# Side-chain swaps in a minibinder for a PIN domain protein

The target is a PIN domain protein from the Bacteroidota/Chlorobiota group.

Target sequence: MRPRIYIDTSVIGGYYGEEFEDSTKRLFDRIYNKDFDVYFSEVNETELSLAPQHIQNVKNFSPVECYHYVDLNSDAKILAETYIFDKALGKASTNDAYHIAIASVNRLDCLVSWNFKHIVNFDKIKQFNSINLKLGYPLIDIRTPLEFLKYED

Starting binder: QRTLQEQMEDLFEQMMRRYFEAQGQDVDMDDDDVYNLLPPFLFFDPQFRRMFEDFQRELQALLDSQ

This is the structural model for those sequences.
């Protein structure tokens, strides 16, 4: 069974990386080798709305048989609002809260992101996971592409 | 003494500040919207992409030193 990963919009930008050592490029090489089930959401689409047209379609960032689309449903909204109410994230970080909540509600194996301040942050991850446990969700693993590749392989 | 998290944030913020200064923009790195400036289209600017690759090498070295 393939690992189930959610990538946030910060990762999508590295799809066209040219350097061998670029960890985002290496992640997408693995994605297109069908190593993962890859999850996207309407939050990705909203954040891509200002990007060049050829990267606005999230289907372009995984093989069709590995592609999964998930909604920002009521459970994810409640969890994200709890992150903000408990001050794990500020109100300006609502989209970041949505990414984490969507990955948690869908019980995914890992959330992959370049957002060090609000998502891949050691103290905040402890707070997200405390809240996840309290509300009956699994702990979520959150890594940068660099960290994900180092420990996955 | 800075924590590992603070060191990683400093590396990233230095890269972002240098990029926007080269574009003639003054960016407040304490503004949460800076992290909303990592939209995918920045990676299509070759200057940003090279600076981000340099950042990744520095980050790898930092993580390896732990």
């Amino acid at each position: 069974m393939r690992p189930r990963i959610y990538i946030d919009t910060s990762v999508i930008g590295g799809y066209y990386g040219e350097e061998f050592e670029d960890s985002t490029k290496r992640l997408f090489d693995r994605i297109y080798n069908k190593d993962f089930d890859v999850y996207f959401s309407e939050v990705n689409e909203t954040e891509l709305s200002l990007a060049p047209q050829h990267i606005q379609n999230v289907k372009n960032f995984s093989p069709v048989e590995c592609y999964h689309y998930v909604d920002l449903n009521s459970d994810a909204k409640i969890l994200a609002e709890t992150y903000i109410f408990d001050k794990a994230l500020g109100k300006a970080s609502t989209n970041d809260a949505y990414h984490i909540a969507i990955a948690s509600v869908n019980r995914l194996d890992c959330l992959v992101s370049w957002n060090f301040k609000h998502i891949v942050n050691f103290d905040k991850i402890k707070q997200f996971n405390s809240i996840n446990l309290k509300l009956g969700y699994p702990l979520i693993d959150i890594r940068t592409p660099l960290e994900f590749l180092k420990y996955e392989d | 003494q800075r924590t590992l998290q603070e060191q990683m944030e400093d590396l990233f913020e230095q890269m972002m500040r240098r990029y926007f200064e080269a574009q003639g923009q003054d960016v407040d790195m304490d503004d949460d919207d800076v992290y909303n400036l990592l939209p995918p289209f920045l990676f299509f600017d070759p200057q940003f992409r090279r600076m981000f690759e340099d950042f990744q090498r520095e980050l790898q070295a930092l993580l390896d030193s732990q």

All structures and outcomes here are computed predictions, and none has been checked by experiment.

## 1. F52A and Q60W

In the starting binder's third helix, F52 rests on target W114 and Q60 on target L146. The candidate carrying F52A and Q60W is disfavored by the calculation. It yields no reliable bound arrangement, so contacts cannot explain the result, although removing an aromatic partner of W114 is a plausible cost.

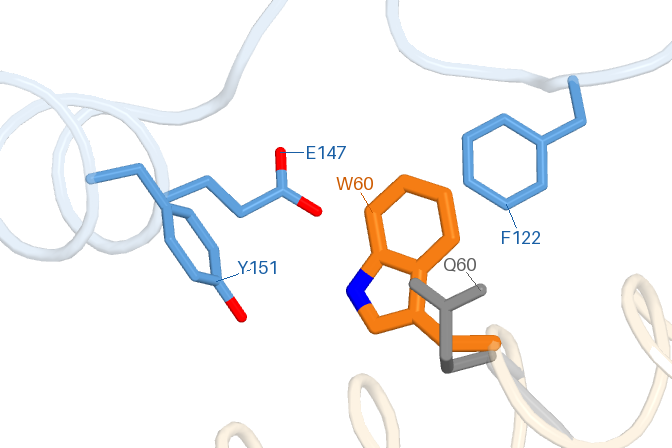
Q60W near target F122, E147 and Y151, with the old binder overlaid on the new pose, the old side chain gray, the new one orange and target residues blue. The close-ups each come from a single predicted structure, whose polar contacts are dashed; only those that persist from model to model count as bonds in the text.

## 2. Y35F and L63F

Binder Y35, in the second helix, lies against target N115, K117 and H118, while L63, in the third, meets target L146. Swapping both for phenylalanine is predicted to be neutral, and the starting design is retained. F35 holds no stable contact and binder F55 leaves target W114, but F63 reaches target E147 as well as L146. Gains and losses may cancel.

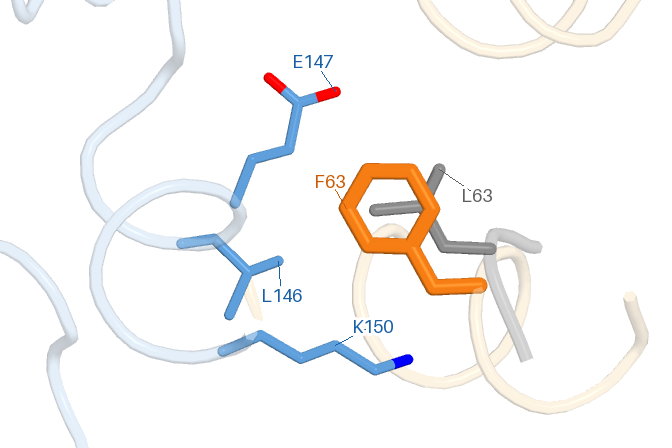
L63F beside target L146, E147 and K150.

## 3. P39M and F43W

In the binder's second helix, P39 has no lasting target contact, and F43 covers target G13 and G14. With P39M and F43W, the candidate is predicted to bind far more tightly and becomes the best design so far.

W43 meets target S10 and W114, while M39 finds no steady partner. Binder T3 and E6 gain contact with target F122, though Q5 and E9 lose interactions with target N121. The larger indole ring may fill the space beside W114, and removing proline may ease the helix backbone, but neither swap is tested alone.

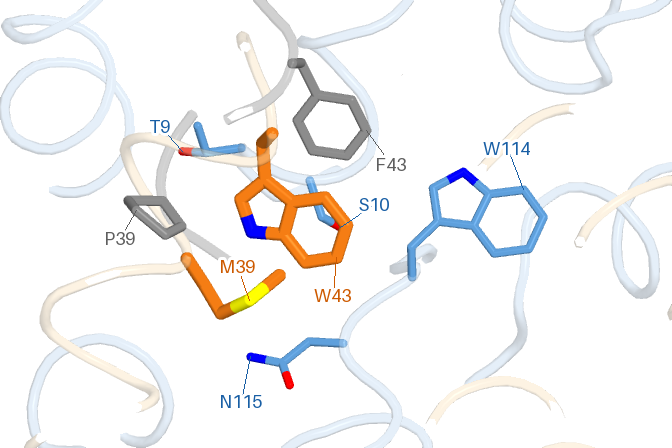
F43W and P39M with target T9, S10, W114 and N115, the old binder overlaid on the new pose.

## 4. M16K and Y35H

M16K changes a first-helix residue with no regular target contact. Y35H replaces a tyrosine that now hydrogen-bonds to target N115 and lies against N115, K117 and H118. The pair is strongly disfavored by the calculation. K16 stays unengaged, H35 keeps only K117 and H118, and binder F44 loses target T9 and L48. Histidine may be too short to reach N115.

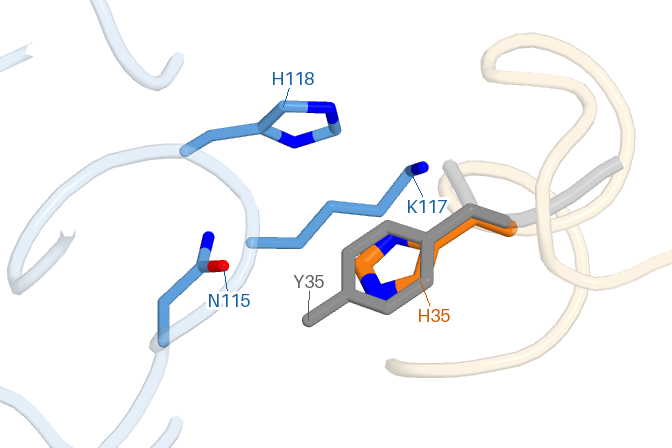
Y35H beside target N115, K117 and H118.

## 5. M8H and R50E

Binder M8, in the first helix, sits against target F116 and E147, whereas R50, in the third, has no stable partner. M8H with R50E is predicted to be highly deleterious. No dependable pose emerges, leaving the cause uncertain, but a polar ring may suit F116 less well than flexible, nonpolar methionine.

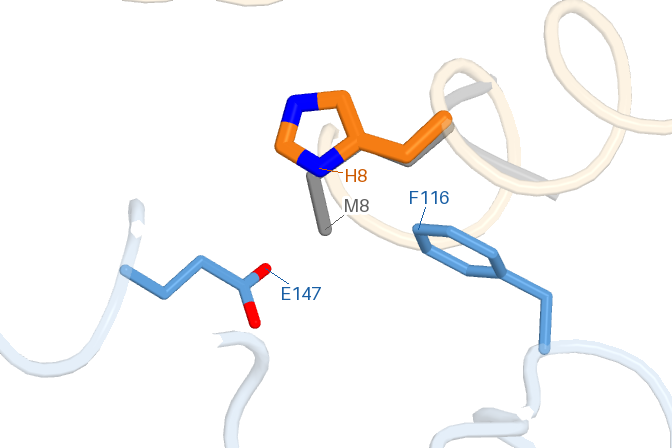
M8H beside target F116 and E147.

## 6. F52D and Q56L

Binder F52 and Q56 both touch target W114, and Q56 also hydrogen-bonds to target D22 and S23. The candidate with F52D and Q56L is predicted to bind more weakly. D52 makes no lasting contact, and L56 lies against target F20 and E21 instead. The likely costs are a lost aromatic contact and hydrogen bonds that leucine's side chain cannot form.

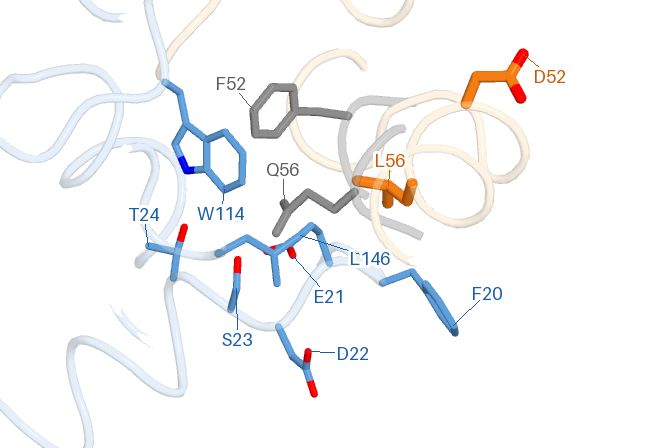
Q56L and F52D with target F20, E21, D22, S23 and W114.

## 7. F12E and F52Y

These swaps alter the binder rings that meet target F116 and W114, respectively. The candidate is far inferior by the score, and its placement is too uncertain to assign contacts. A carboxylate facing F116 is a plausible liability, though the added hydroxyl at binder position 52 could also contribute.

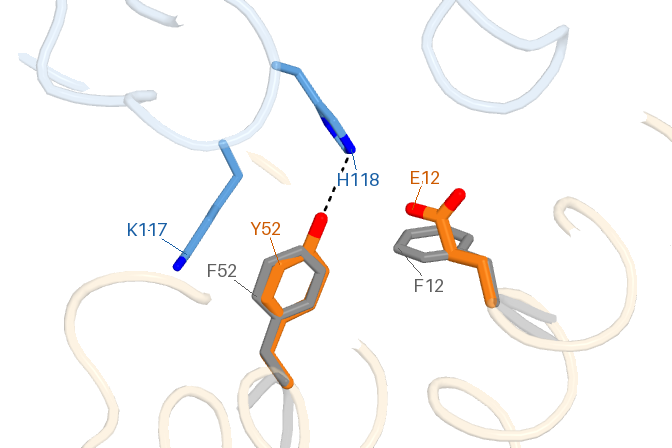
F52Y and F12E with target K117 and H118, the old binder overlaid on the new pose.

## 8. D30Q and F52W

Binder D30, in a loop, hydrogen-bonds through its backbone to target K117, and F52 leans on target W114. D30Q with F52W is expected to hurt greatly. Q30 only grazes K117. W52 still meets W114, but binder W43 trades target S10 for G13 and G14, and binder Y35 and F44 lose some packing. A disturbed loop or crowding by the bigger ring could be responsible.

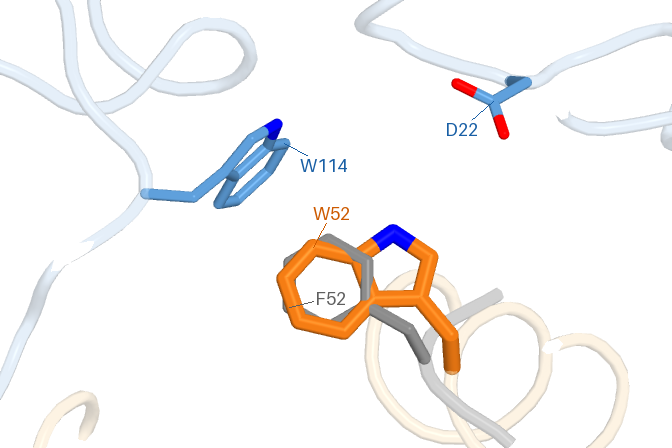
F52W beside target D22 and W114.

## 9. R57K and L59R

In the binder's third helix, R57 has no steady partner, while L59 nestles against target W114 and L146. With R57K and L59R, the design is predicted to bind much more weakly. K57 remains unengaged, and the pose shifts, with R59 touching target F116 and forming a salt bridge to target E147. The ion pair apparently fails to repay the loss of leucine's hydrophobic fit.

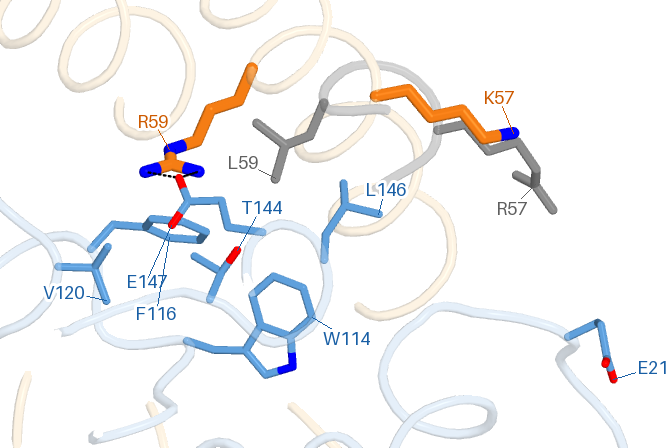
L59R and R57K with target W114, F116, L146 and E147.

## 10. Y35T and L63E

Y35T removes the binder ring spanning target N115, K117 and H118. L63E replaces a leucine that touches target L146 and hydrogen-bonds through its backbone to target K150. The candidate is inferior by the score. T35 hydrogen-bonds to H118 and E63 forms a salt bridge with K150, while binder D32 switches from target K117 to K124. The new polar links seem not to make up for the packing surrendered.

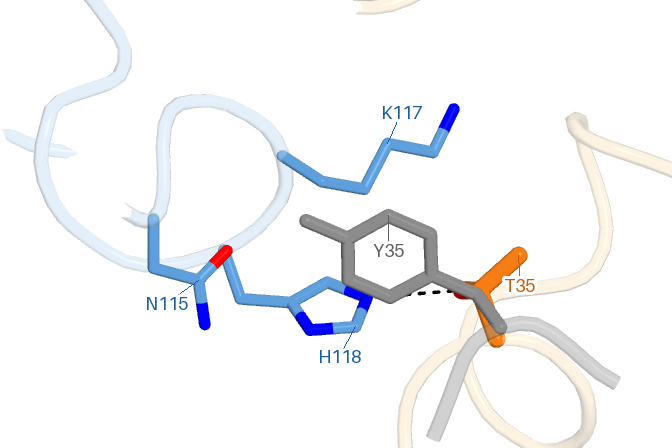
Y35T beside target N115, K117 and H118.

## 11. E9M and R49P

Binder E9, in the first helix, touches target F116 and N121 and hydrogen-bonds to the backbone of target F122. Binder R49 merely brushes the target. E9M with R49P is predicted to be strongly deleterious. M9 retains only F116, and P49 meets target Y16. The missing hydrogen bond may matter, and proline may strain the third helix.

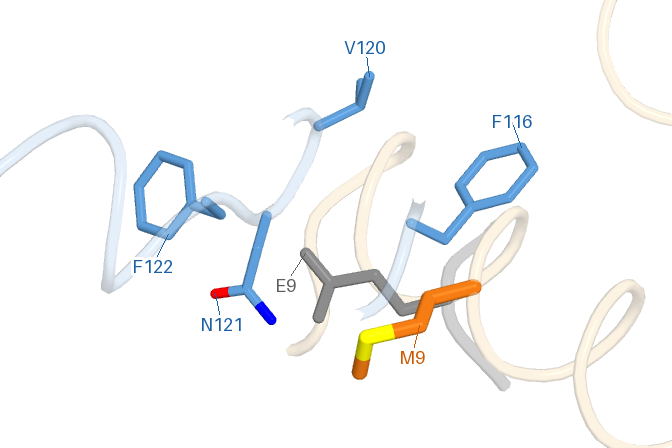
E9M beside target F116, V120, N121 and F122.

## 12. M29Y and N36W

The backbone of binder loop residue M29 hydrogen-bonds to target K117. N36, in the second helix, bonds to target S93, H118 and the A92 backbone. Together, M29Y and N36W are expected to hurt. Y29 has no stable contact, and W36 settles on target W114 and N115 in a shifted pose. Bulky tryptophan probably cannot reproduce the small amide's polar network.

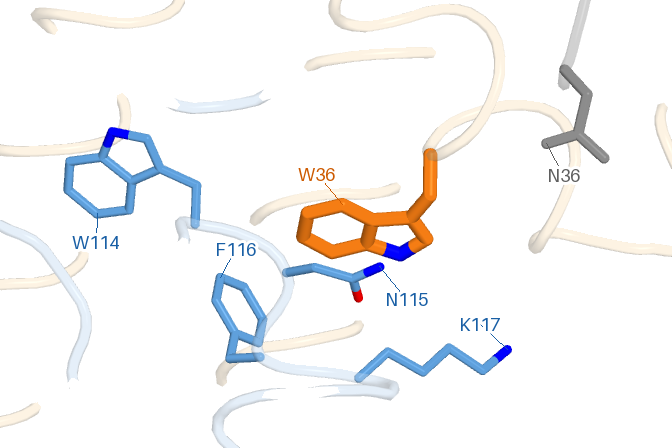
N36W with target W114, N115, F116 and K117, the old binder overlaid on the new pose.

## 13. Q5Y and F52E

Binder Q5, in the first helix, touches target F122 and hydrogen-bonds to the backbone of target V120, while F52 contacts target W114. Q5Y with F52E is heavily disfavored by the calculation. Y5 keeps F122 without the hydrogen bond, E52 scarcely reaches W114, and binder E6 and E9 lose their links to F122. Both aromatic patches appear less well served.

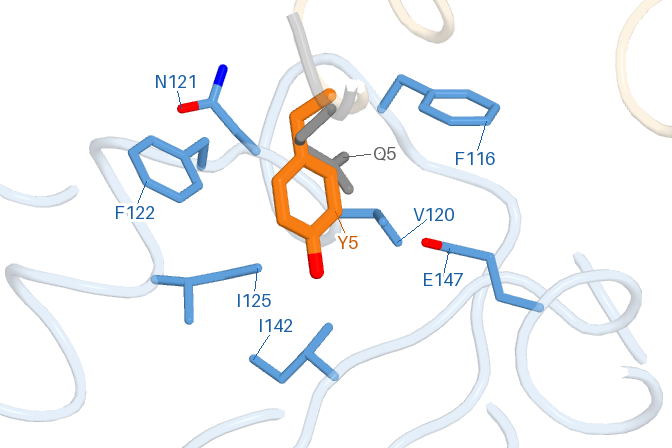
Q5Y among target F116, V120, N121 and F122.

## 14. E6F and Y35Q

Binder E6 lies on target F122, close to the like charge of target D123, and Y35 spans target N115, K117 and H118. The candidate with E6F and Y35Q is predicted to bind more weakly. F6 keeps F122, but Q35 touches only K117, and binder D32 loses its salt bridge to that lysine. These losses may outweigh any relief of charge repulsion.

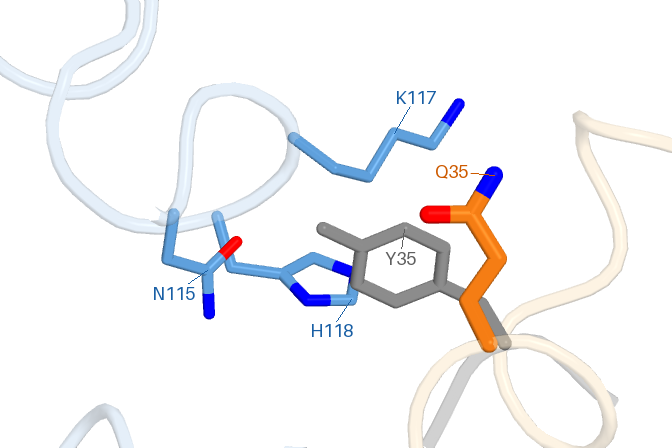
Y35Q beside target N115, K117 and H118.

## 15. F44M and L63G

Binder F44, in the second helix, sits among target T9, I12, G13, L48, A51 and I55, while L63 engages target L146 and K150. F44M with L63G is far inferior by the score. M44 reaches only target A51 and P52, and G63 hardly meets K150. Both swaps give up hydrophobic packing, a likely cost, and glycine may also loosen the helix end.

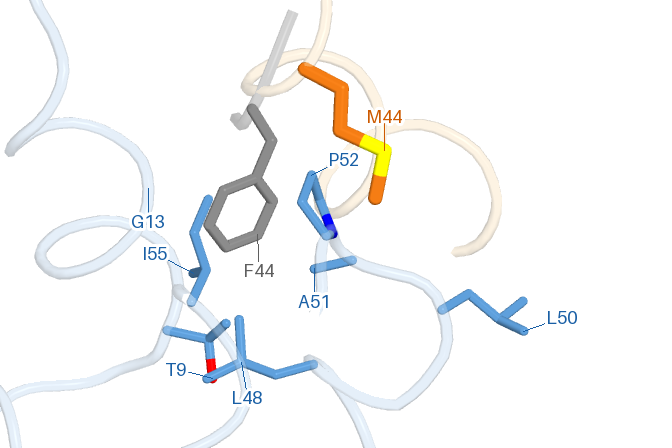
F44M among target T9, G13, L48, A51, P52 and I55.

## 16. P40L and E53R

Binder P40, in the second helix, touches target L50, and E53, in the third, lies against the similarly charged target E19. P40L with E53R is predicted to be beneficial, and this candidate becomes the best design so far.

L40 rests on target E47, while R53 only skims target E18. Binder W43 adds target G13 and G14, and F44 gains target P52 while losing T9 and G13. Binder Y35 no longer packs against target N115 but keeps its hydrogen bond. Less repulsion at this acidic stretch and a helix freed of another proline are both plausible reasons, and they cannot be separated.

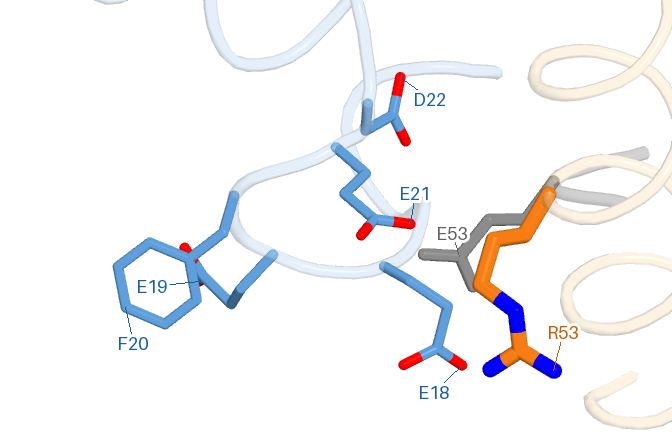
E53R beside target E18, E19, E21 and D22.

## 17. Y35H and R49Q

Binder Y35 hydrogen-bonds to target N115 and touches K117 and H118, while R49 now rests on target Y16. With Y35H and R49Q, the candidate is predicted to bind far more weakly. H35 keeps K117 and H118 but lacks the bond to N115, and Q49 meets target G17 in place of Y16. Shorter reach at either position could explain the decline.

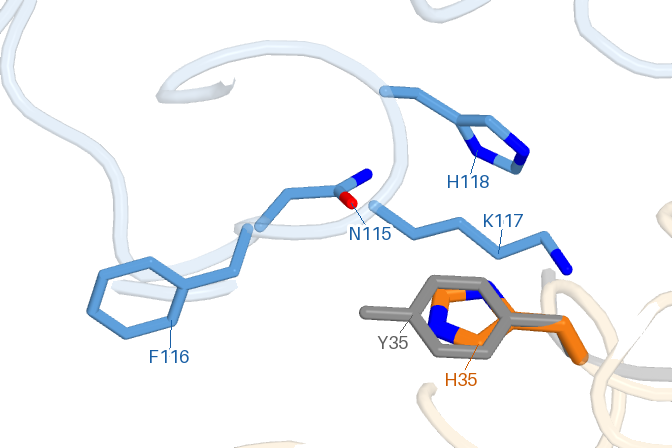
Y35H beside target N115, F116, K117 and H118.

## The resulting design

The best design overall is candidate 16, which carries P39M, P40L, F43W and E53R. It is far superior to the start by the score, and its interface is predicted with confidence.

Final binder: QRTLQEQMEDLFEQMMRRYFEAQGQDVDMDDDDVYNLLMLFLWFDPQFRRMFRDFQRELQALLDSQ

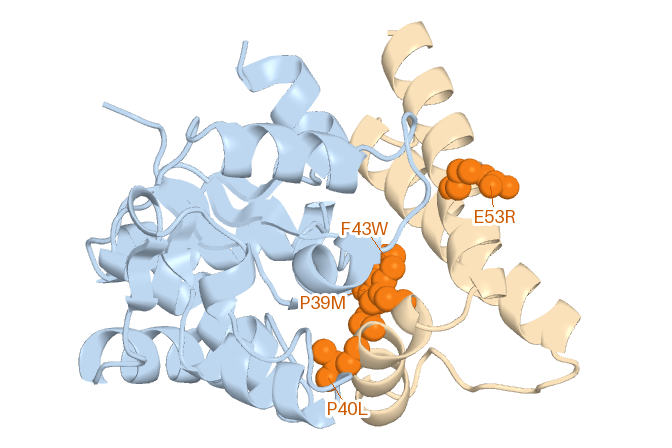
The final complex, with the target pale blue, the binder pale orange and the changed side chains as orange spheres.

## What this target wants from a binder

The predictions favor hydrophobic cover for target W114, F116 and L146, supplied by binder M8, F12, W43, F52, F55, L59 and L63. They also favor keeping binder F44 against target Y16, A51, P52 and I55. Phenylalanine appears to suit position 52, since candidates with smaller, acidic or larger aromatic residues there are all disfavored.

Around this core, they favor polar side chains that reach specific partners: binder Q5 and E9 at the backbone of target V120 and F122, D32 at target K117, N36 at target S93 and H118, and Q56 at target D22 and S23. Tyrosine is the safest choice at binder position 35, where only phenylalanine appears in a neutral candidate.

Both favored candidates remove a proline from the second helix, one while enlarging the ring at position 43 and the other while removing an acid that faces target E19. The predictions argue against putting charges at hydrophobic contacts, shrinking well-packed side chains, or replacing hydrogen-bonding residues with nonpolar bulk. Because every swap comes paired with another, these preferences for individual positions remain inferences.